Side-chain swaps in a minibinder against TsaE

The target is the tRNA threonylcarbamoyladenosine biosynthesis protein TsaE from Halanaerobium.

Target sequence: MTREELKFISSSAEQSIEFAKKIAAYLDPPSLILLKGELGSGKTLMAQGIASALGYEDEVTSPTFNLVQEYRAAQEIIHMDLYRLDKSEELIEIGFEDYLNRDAVILIEWPEIALSLIPADFIFIEIIKKTNDKREIIISGEGKKAERLVERLFKNVNSRD

Starting binder sequence: GNLADNFFLRVTQERVRVADVAAAVAEITRLVNERYPEHVYELVSLDAERDGDYADITLEFQLV

In silico complex, binder last:
Amino acid sequence: MTREELKFISSSAEQSIEFAKKIAAYLDPPSLILLKGELGSGKTLMAQGIASALGYEDEVTSPTFNLVQEYRAAQEIIHMDLYRLDKSEELIEIGFEDYLNRDAVILIEWPEIALSLIPADFIFIEIIKKTNDKREIIISGEGKKAERLVERLFKNVNSRD
Amino acid sequence: GNLADNFFLRVTQERVRVADVAAAVAEITRLVNERYPEHVYELVSLDAERDGDYADITLEFQLV
């Protein structure tokens, strides 16, 4: 069985934001986006780029301590950071599954503890630090809608226009 | 576009027999070019992570 992913090599925060905006252009809300990467890899920068493309004009910071932040734009955006959670029971306490039912674009940093509750259609973005300001940003889709997004993204980023 | 050269299609296939890696690479390349028929995609990276007689292979393609 083969798996297909799109890899983008970013050389700057600006390029990472521009790639995030390209991803956002193909979203079909409700959408679930899982963000994986080391501390300081650029997960929140990707979240900012996506939120900006969806019309949210204020600063985006990671909700590491308050767990969930909601952004009011034409498209509702829910930004979660699960880094501090130790037990999956804590997801129930914050109403995690109720958030998943919202008509929103949902961005989840540090999603591992929640993976058993994640539905079978999501976009997965992994950010790997390289030297200096370089990042490898790898996007894949689980489920038909997400896989279609990745396919459309690849077809359009290889256009010479 | 100005970012097009920074994008790669990455294809992974697990548990390929080491003896079959060349054939698997050729088949994946054929399928990639069938899926995206307007252009020729060139294999620019192959990684094989071997475990005995099997390997997990990762291929990266870029537009020619």

All structures and outcomes here are computed, from an assessment of the predicted interface, and none is measured.

1. With A4→W in the binder's N-terminal loop and T12→Y in its first strand, the modelled interface deteriorates relative to the start. Alanine only grazes the target's C-terminal tail, whereas tryptophan lies against target F19, K22 and V157. Y12 keeps the backbone hydrogen bond to target R3 and adds nothing. Binder V11 and E60 lose their packing against target T2 and K7, which may outweigh the gains. The starting sequence remains the working design.

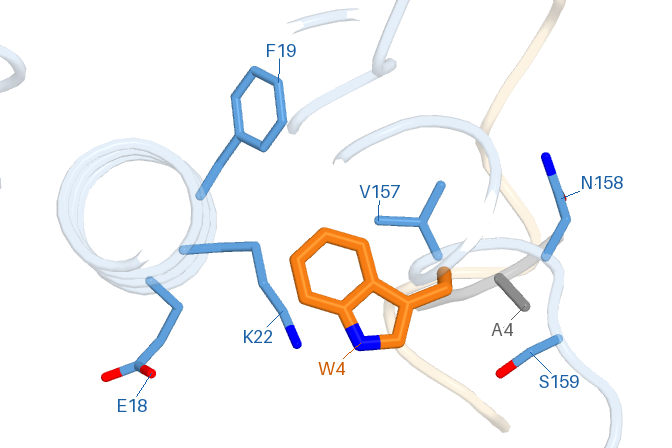
A4→W near target F19, K22 and V157, with the old side chain in gray, the new one in orange and target residues in blue. Throughout, dashed lines are the polar contacts of just the one model drawn; the text goes by what most predictions agree on, which may be fewer bonds.

2. Swapping G1→S at the N-terminus and L63→A in the third strand is expected to enhance affinity. Position 1 loses a glancing contact with target D161, and alanine gives up most of the leucine's packing against target N158. Binder H39 gains a hydrogen bond to the N158 backbone, so the smaller side chain may let the target's tail settle differently. Both swaps enter the working design.

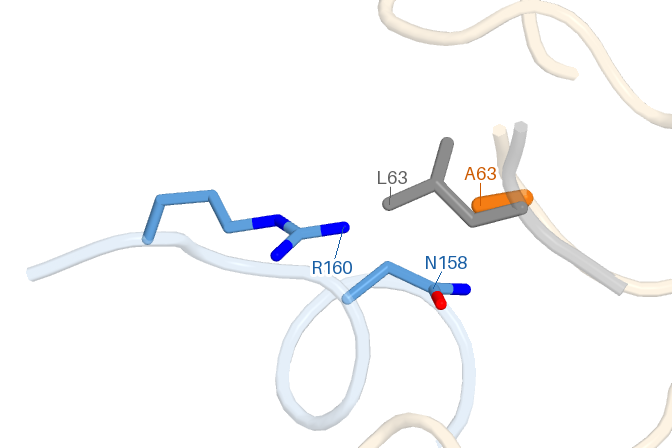
L63→A beside target N158 and R160.

3. Two loop swaps, E14→T and Y41→F, are expected to reduce affinity. T14 gains a backbone hydrogen bond with target M1. Phenylalanine, lacking the tyrosine hydroxyl, stays against target F154 but loses the hydrogen bond and packing with target N158. Binder L9 also loses contact with target E4, as do V11 and Q13 with target T2, so a looser first strand may be the cost. Neither swap is kept.

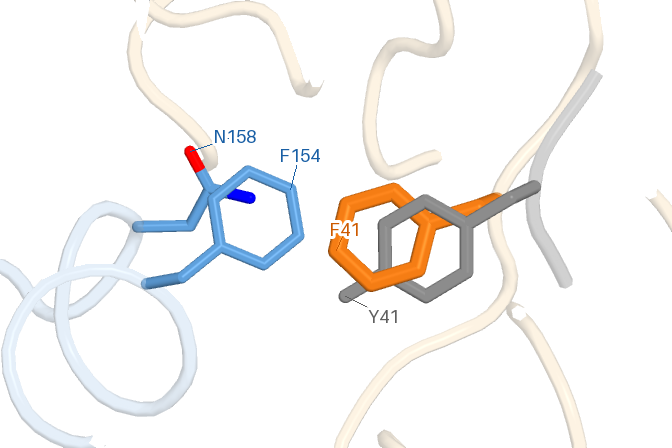
Y41→F beside target F154 and N158.

4. Arginine enters two loops through A4→R and Y41→R, and the modelled interface improves. Neither arginine makes a lasting contact, and the tyrosine's interactions with target F154 and N158 disappear. Binder H39, however, shifts from target N158 to F154 and K155 on the adjoining helix, while binder Y36 gains packing against target E4. The benefit may come from this rearrangement, though it cannot be assigned to either swap alone. Both join the working design.

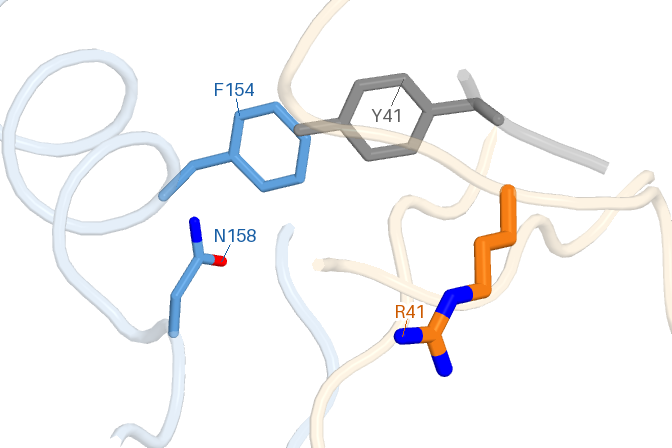
Y41→R with target F154 and N158.

5. Combining L3→F in the N-terminal loop with A22→P in the helix leaves the modelled interface about level. L3 has no stable partner in the working design, while the phenylalanine ring reaches target F8, E18, F19 and K22. Position 22 of the binder stays out of contact. The contacts do not explain why the extra packing brings no gain, and the swaps are dropped.

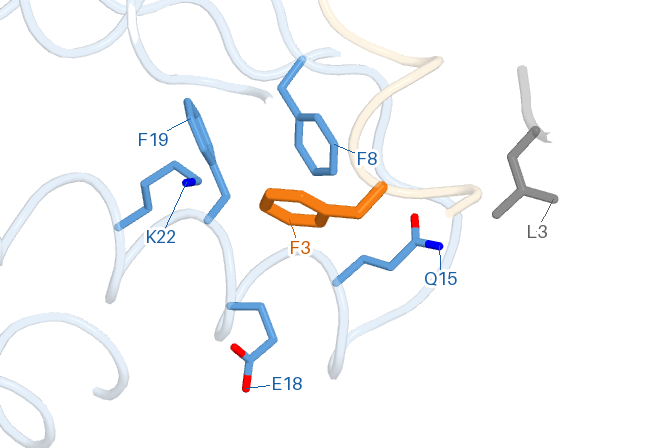
L3→F near target F8, E18, F19 and K22, with the old binder laid onto the new pose.

6. When L3→F is paired with R35→K in the helix, predicted affinity hardly changes. The ring meets target F8, E18 and K22, and lysine preserves the arginine's salt bridge with target E4, suggesting that either positive side chain serves. Binder R4 also comes close to the like-charged target R160. The working design stands.

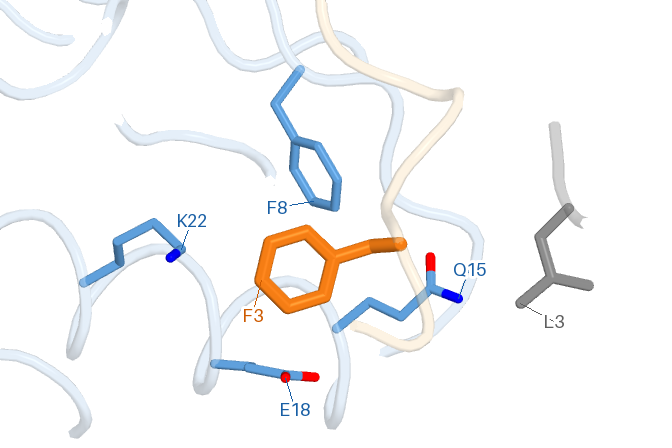
L3→F near target F8, E18 and K22, with the old binder superimposed on the new pose.

7. The next design carries L9→Y in the first strand and E60→K in the third, and its modelled interface deteriorates sharply. Tyrosine retains the contact with target F154 and hydrogen-bonds to target E4, but binder Y36 loses its own bond to E4. At position 60, a salt bridge with target K7 gives way to two neighbouring positive charges, and binder R10 also closes on K7. Repulsion is a plausible cause, although the tyrosine may contribute. Both swaps are discarded.

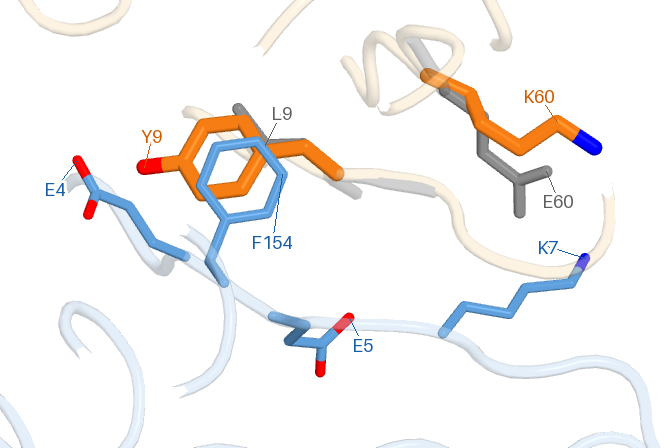
L9→Y and E60→K with target E4, E5, K7 and F154.

8. Adjacent swaps in the first strand, F7→I and F8→G, are expected to reduce affinity greatly. Binder F7 sits among target L6, F8, F19 and V157; isoleucine keeps most of this hydrophobic patch but touches target F154 in place of F19. Glycine preserves the backbone hydrogen bond with target K7, yet has no side chain to cover target K7 and I9. Lost packing and a more flexible strand probably both matter, and the working design keeps its phenylalanines.

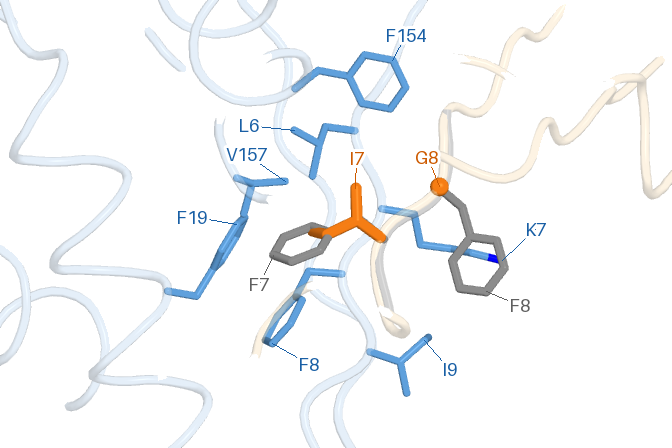
F7→I and F8→G among target L6, K7, F8, I9, F19 and V157.

9. With E14→P in the loop after the first strand and R35→K in the helix, the modelled interface is essentially unchanged. Proline, like glutamate, only brushes target M1, so there seems little to lose. Lysine again maintains the salt bridge with target E4. Neither swap is carried forward.

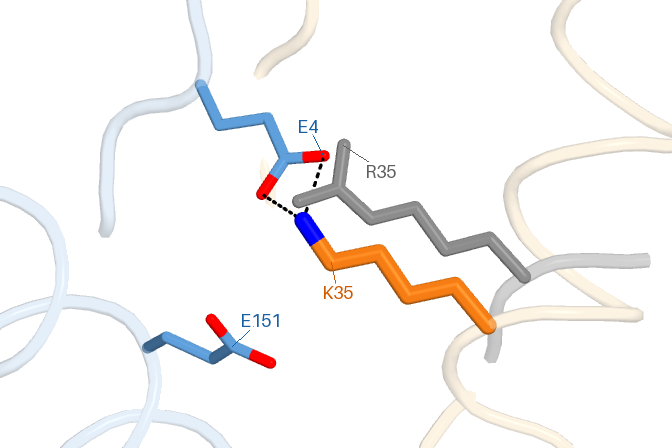
R35→K near target E4 and E151.

10. Introducing Y36→R just after the helix and E60→I in the third strand makes the modelled interface deteriorate. Arginine forms salt bridges with target E4 and E151 and still meets F154, but gives up the tyrosine's packing against target E4 and K155. Isoleucine loses both the salt bridge and the packing with target K7. The new charge pairs apparently fail to repay these losses, and the design is set aside.

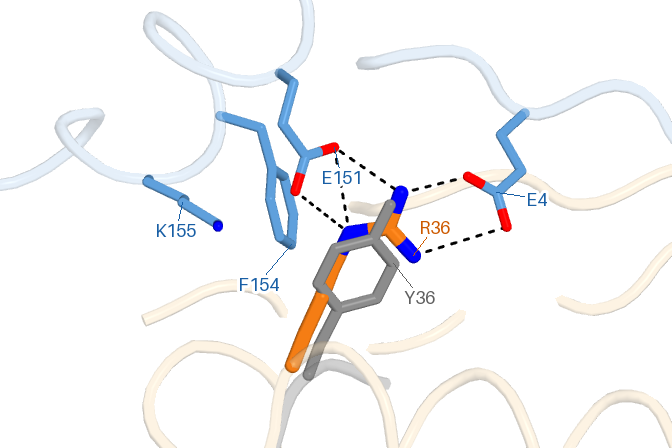
Y36→R among target E4, E151, F154 and K155.

11. L3→F together with E34→A in the helix is expected to leave affinity much as it is. Unlike the leucine, the ring rests on target F8, Q15, E18 and K22, while position 34 engages the target neither before nor after. Covering this surface again appears to offer little, and the working design is retained.

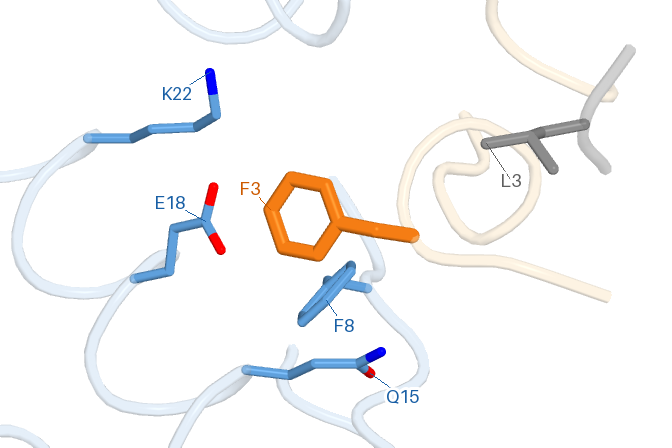
L3→F near target F8, Q15, E18 and K22, with the old binder overlaid on the new pose.

12. Under the first-strand swaps F7→A and F8→E, the modelled interface deteriorates severely. Alanine reaches only target V157, abandoning target L6, F8 and F19. Glutamate keeps the backbone bond and adds a salt bridge with target K7, but loses the ring's packing against target K7 and I9. An exposed charge pair seems a poor substitute for the nonpolar surface that the two rings bury. The swaps are rejected.

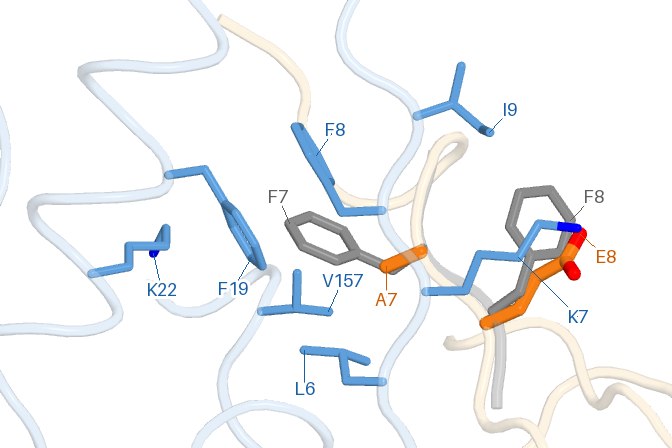
F7→A and F8→E among target L6, K7, F8, I9, F19 and V157.

13. A design with H39→N in the loop after the helix and E60→D in the third strand holds about even in predicted affinity. Asparagine keeps the histidine's contacts with target F154 and K155 and adds a hydrogen bond to the K155 backbone. The shorter aspartate loses packing against target K7 but preserves the salt bridge, which suggests that charge matters more than length here. Binder R10 loses its salt bridge with target E5, perhaps offsetting any gain. Neither swap is adopted.

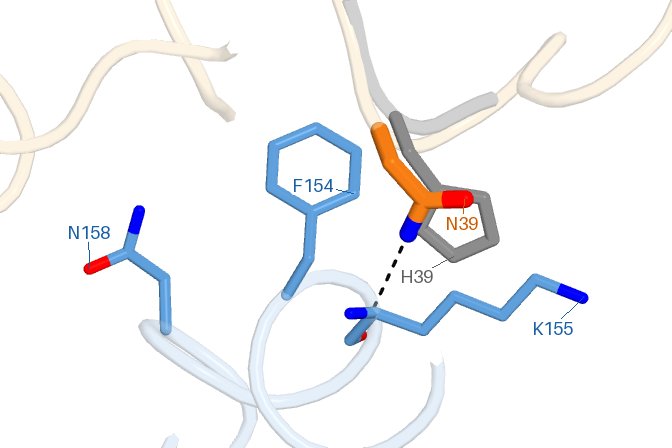
H39→N beside target F154, K155 and N158.

14. Bringing together the loop swaps L3→F and E14→P makes no appreciable difference to the modelled interface. Phenylalanine gains contacts with target F8, E18, F19 and K22, and position 14 still just skims target M1. This matches the earlier designs containing either swap, and the working design stays.

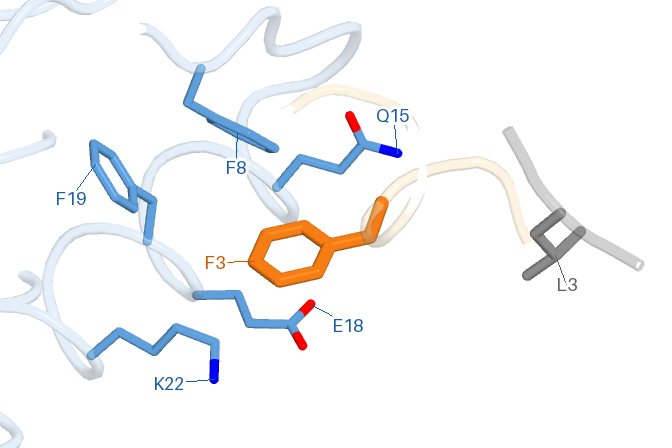
L3→F beside target F8, E18, F19 and K22, with the old binder placed on the new pose.

15. S1→V at the N-terminus and E60→W in the third strand are expected to reduce affinity substantially. Position 1 trades a backbone hydrogen bond to target D161 for packing against target E18. Tryptophan still lies against target K7 but cannot pair with its charge, and binder V11 and Y36 lose packing against target T2 and E4. The result fits a preference for an acid at position 60, though no design tests that alone. Both swaps are left behind.

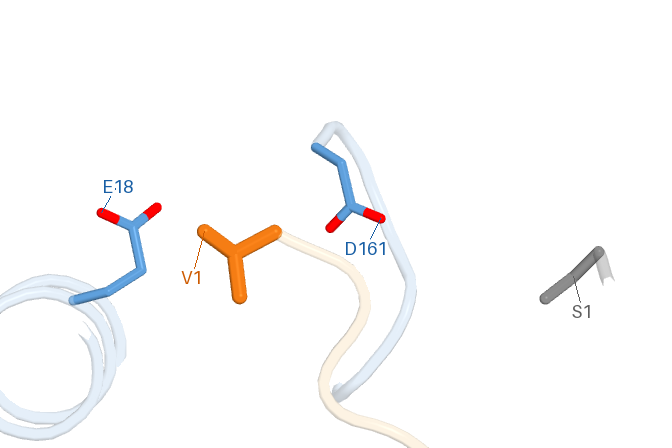
S1→V with target E18 and D161, the old binder laid onto the new pose.

16. When the loop after the helix takes Y36→F and H39→G, the modelled interface deteriorates. Phenylalanine remains against target F154 and K155 but, without the hydroxyl, loses the hydrogen bond and packing with target E4. Glycine removes the histidine's contacts with target F154 and K155. Either loss could weaken the loop's modelled hold on the target, and the working design keeps Y36 and H39.

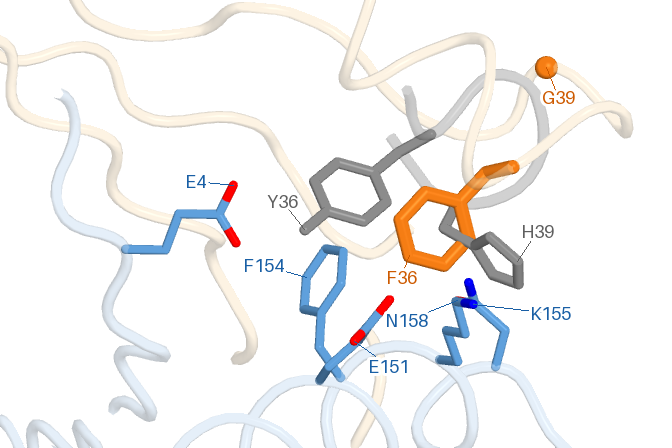
Y36→F and H39→G near target E4, F154 and K155.

17. The swaps L9→Q in the first strand and V64→R at the C-terminus are expected to reduce affinity. Glutamine still meets target F154, but its polar amide probably suits that ring less well than leucine does. Position 64 loses its backbone hydrogen bond to target N158. Binder Y36 also parts from target E4, and binder I28 from target T2. Neither swap is retained.

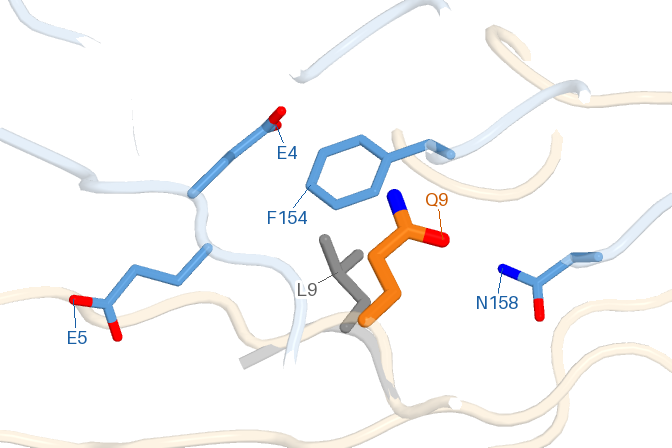
L9→Q near target E4, E5 and F154.

18. With F7→Q and R10→N, both in the first strand, the modelled interface deteriorates. Glutamine touches target L6 but no longer target F8, F19 or V157. Asparagine keeps the backbone bond with target E5 while losing the arginine's salt bridge and packing there. Strand pairing survives, so the cost seems to lie in the side chains, and the swaps are not kept.

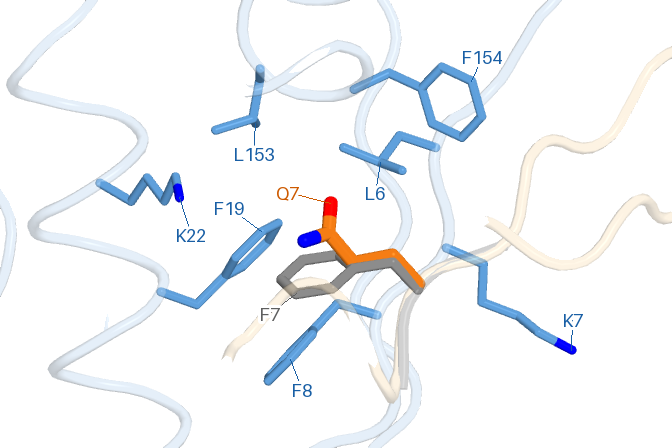
F7→Q among target L6, F8, F19 and F154.

The best design overall is design 4, which carries G1→S, A4→R, Y41→R and L63→A. Its interface is predicted with confidence, and together these swaps are expected to enhance affinity greatly over the start.

Final binder sequence: SNLRDNFFLRVTQERVRVADVAAAVAEITRLVNERYPEHVRELVSLDAERDGDYADITLEFQAV

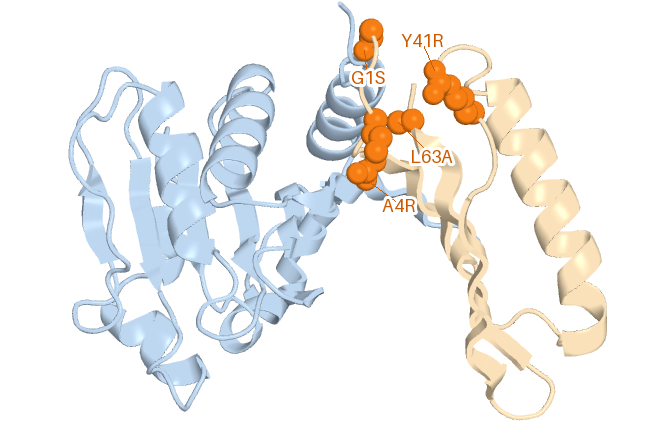
The whole final complex, with the target in pale blue, the binder in pale orange and the side chains that differ from the start as orange spheres.

The predictions favor a binder that pairs with the target's N-terminal strand, through backbone hydrogen bonds from binder N6, F8, R10 and T12 to target I9, K7, E5 and R3. Because swaps come in pairs, preferences at single positions are inferred. The pairing strand does best with large hydrophobic side chains: phenylalanine at 7 for target L6, F8, F19 and V157, phenylalanine at 8 over target K7 and I9, and leucine at 9 against target F154.

Around this core, the models favor an acid at binder position 60 for target K7, and accept arginine or lysine at 35 for target E4. Tyrosine at 36 links target E4 to F154 and K155, and histidine or asparagine at 39 covers the same two helix residues. A small side chain at 63 and the loss of the ring at 41 each accompany an improvement, whereas added aromatic bulk at 3 or 4 brings no predicted benefit. The changes to avoid are shrinking the side chains at 7 to 9 or making them polar, removing the negative charge at 60, and stripping away the contacts of 36 and 39.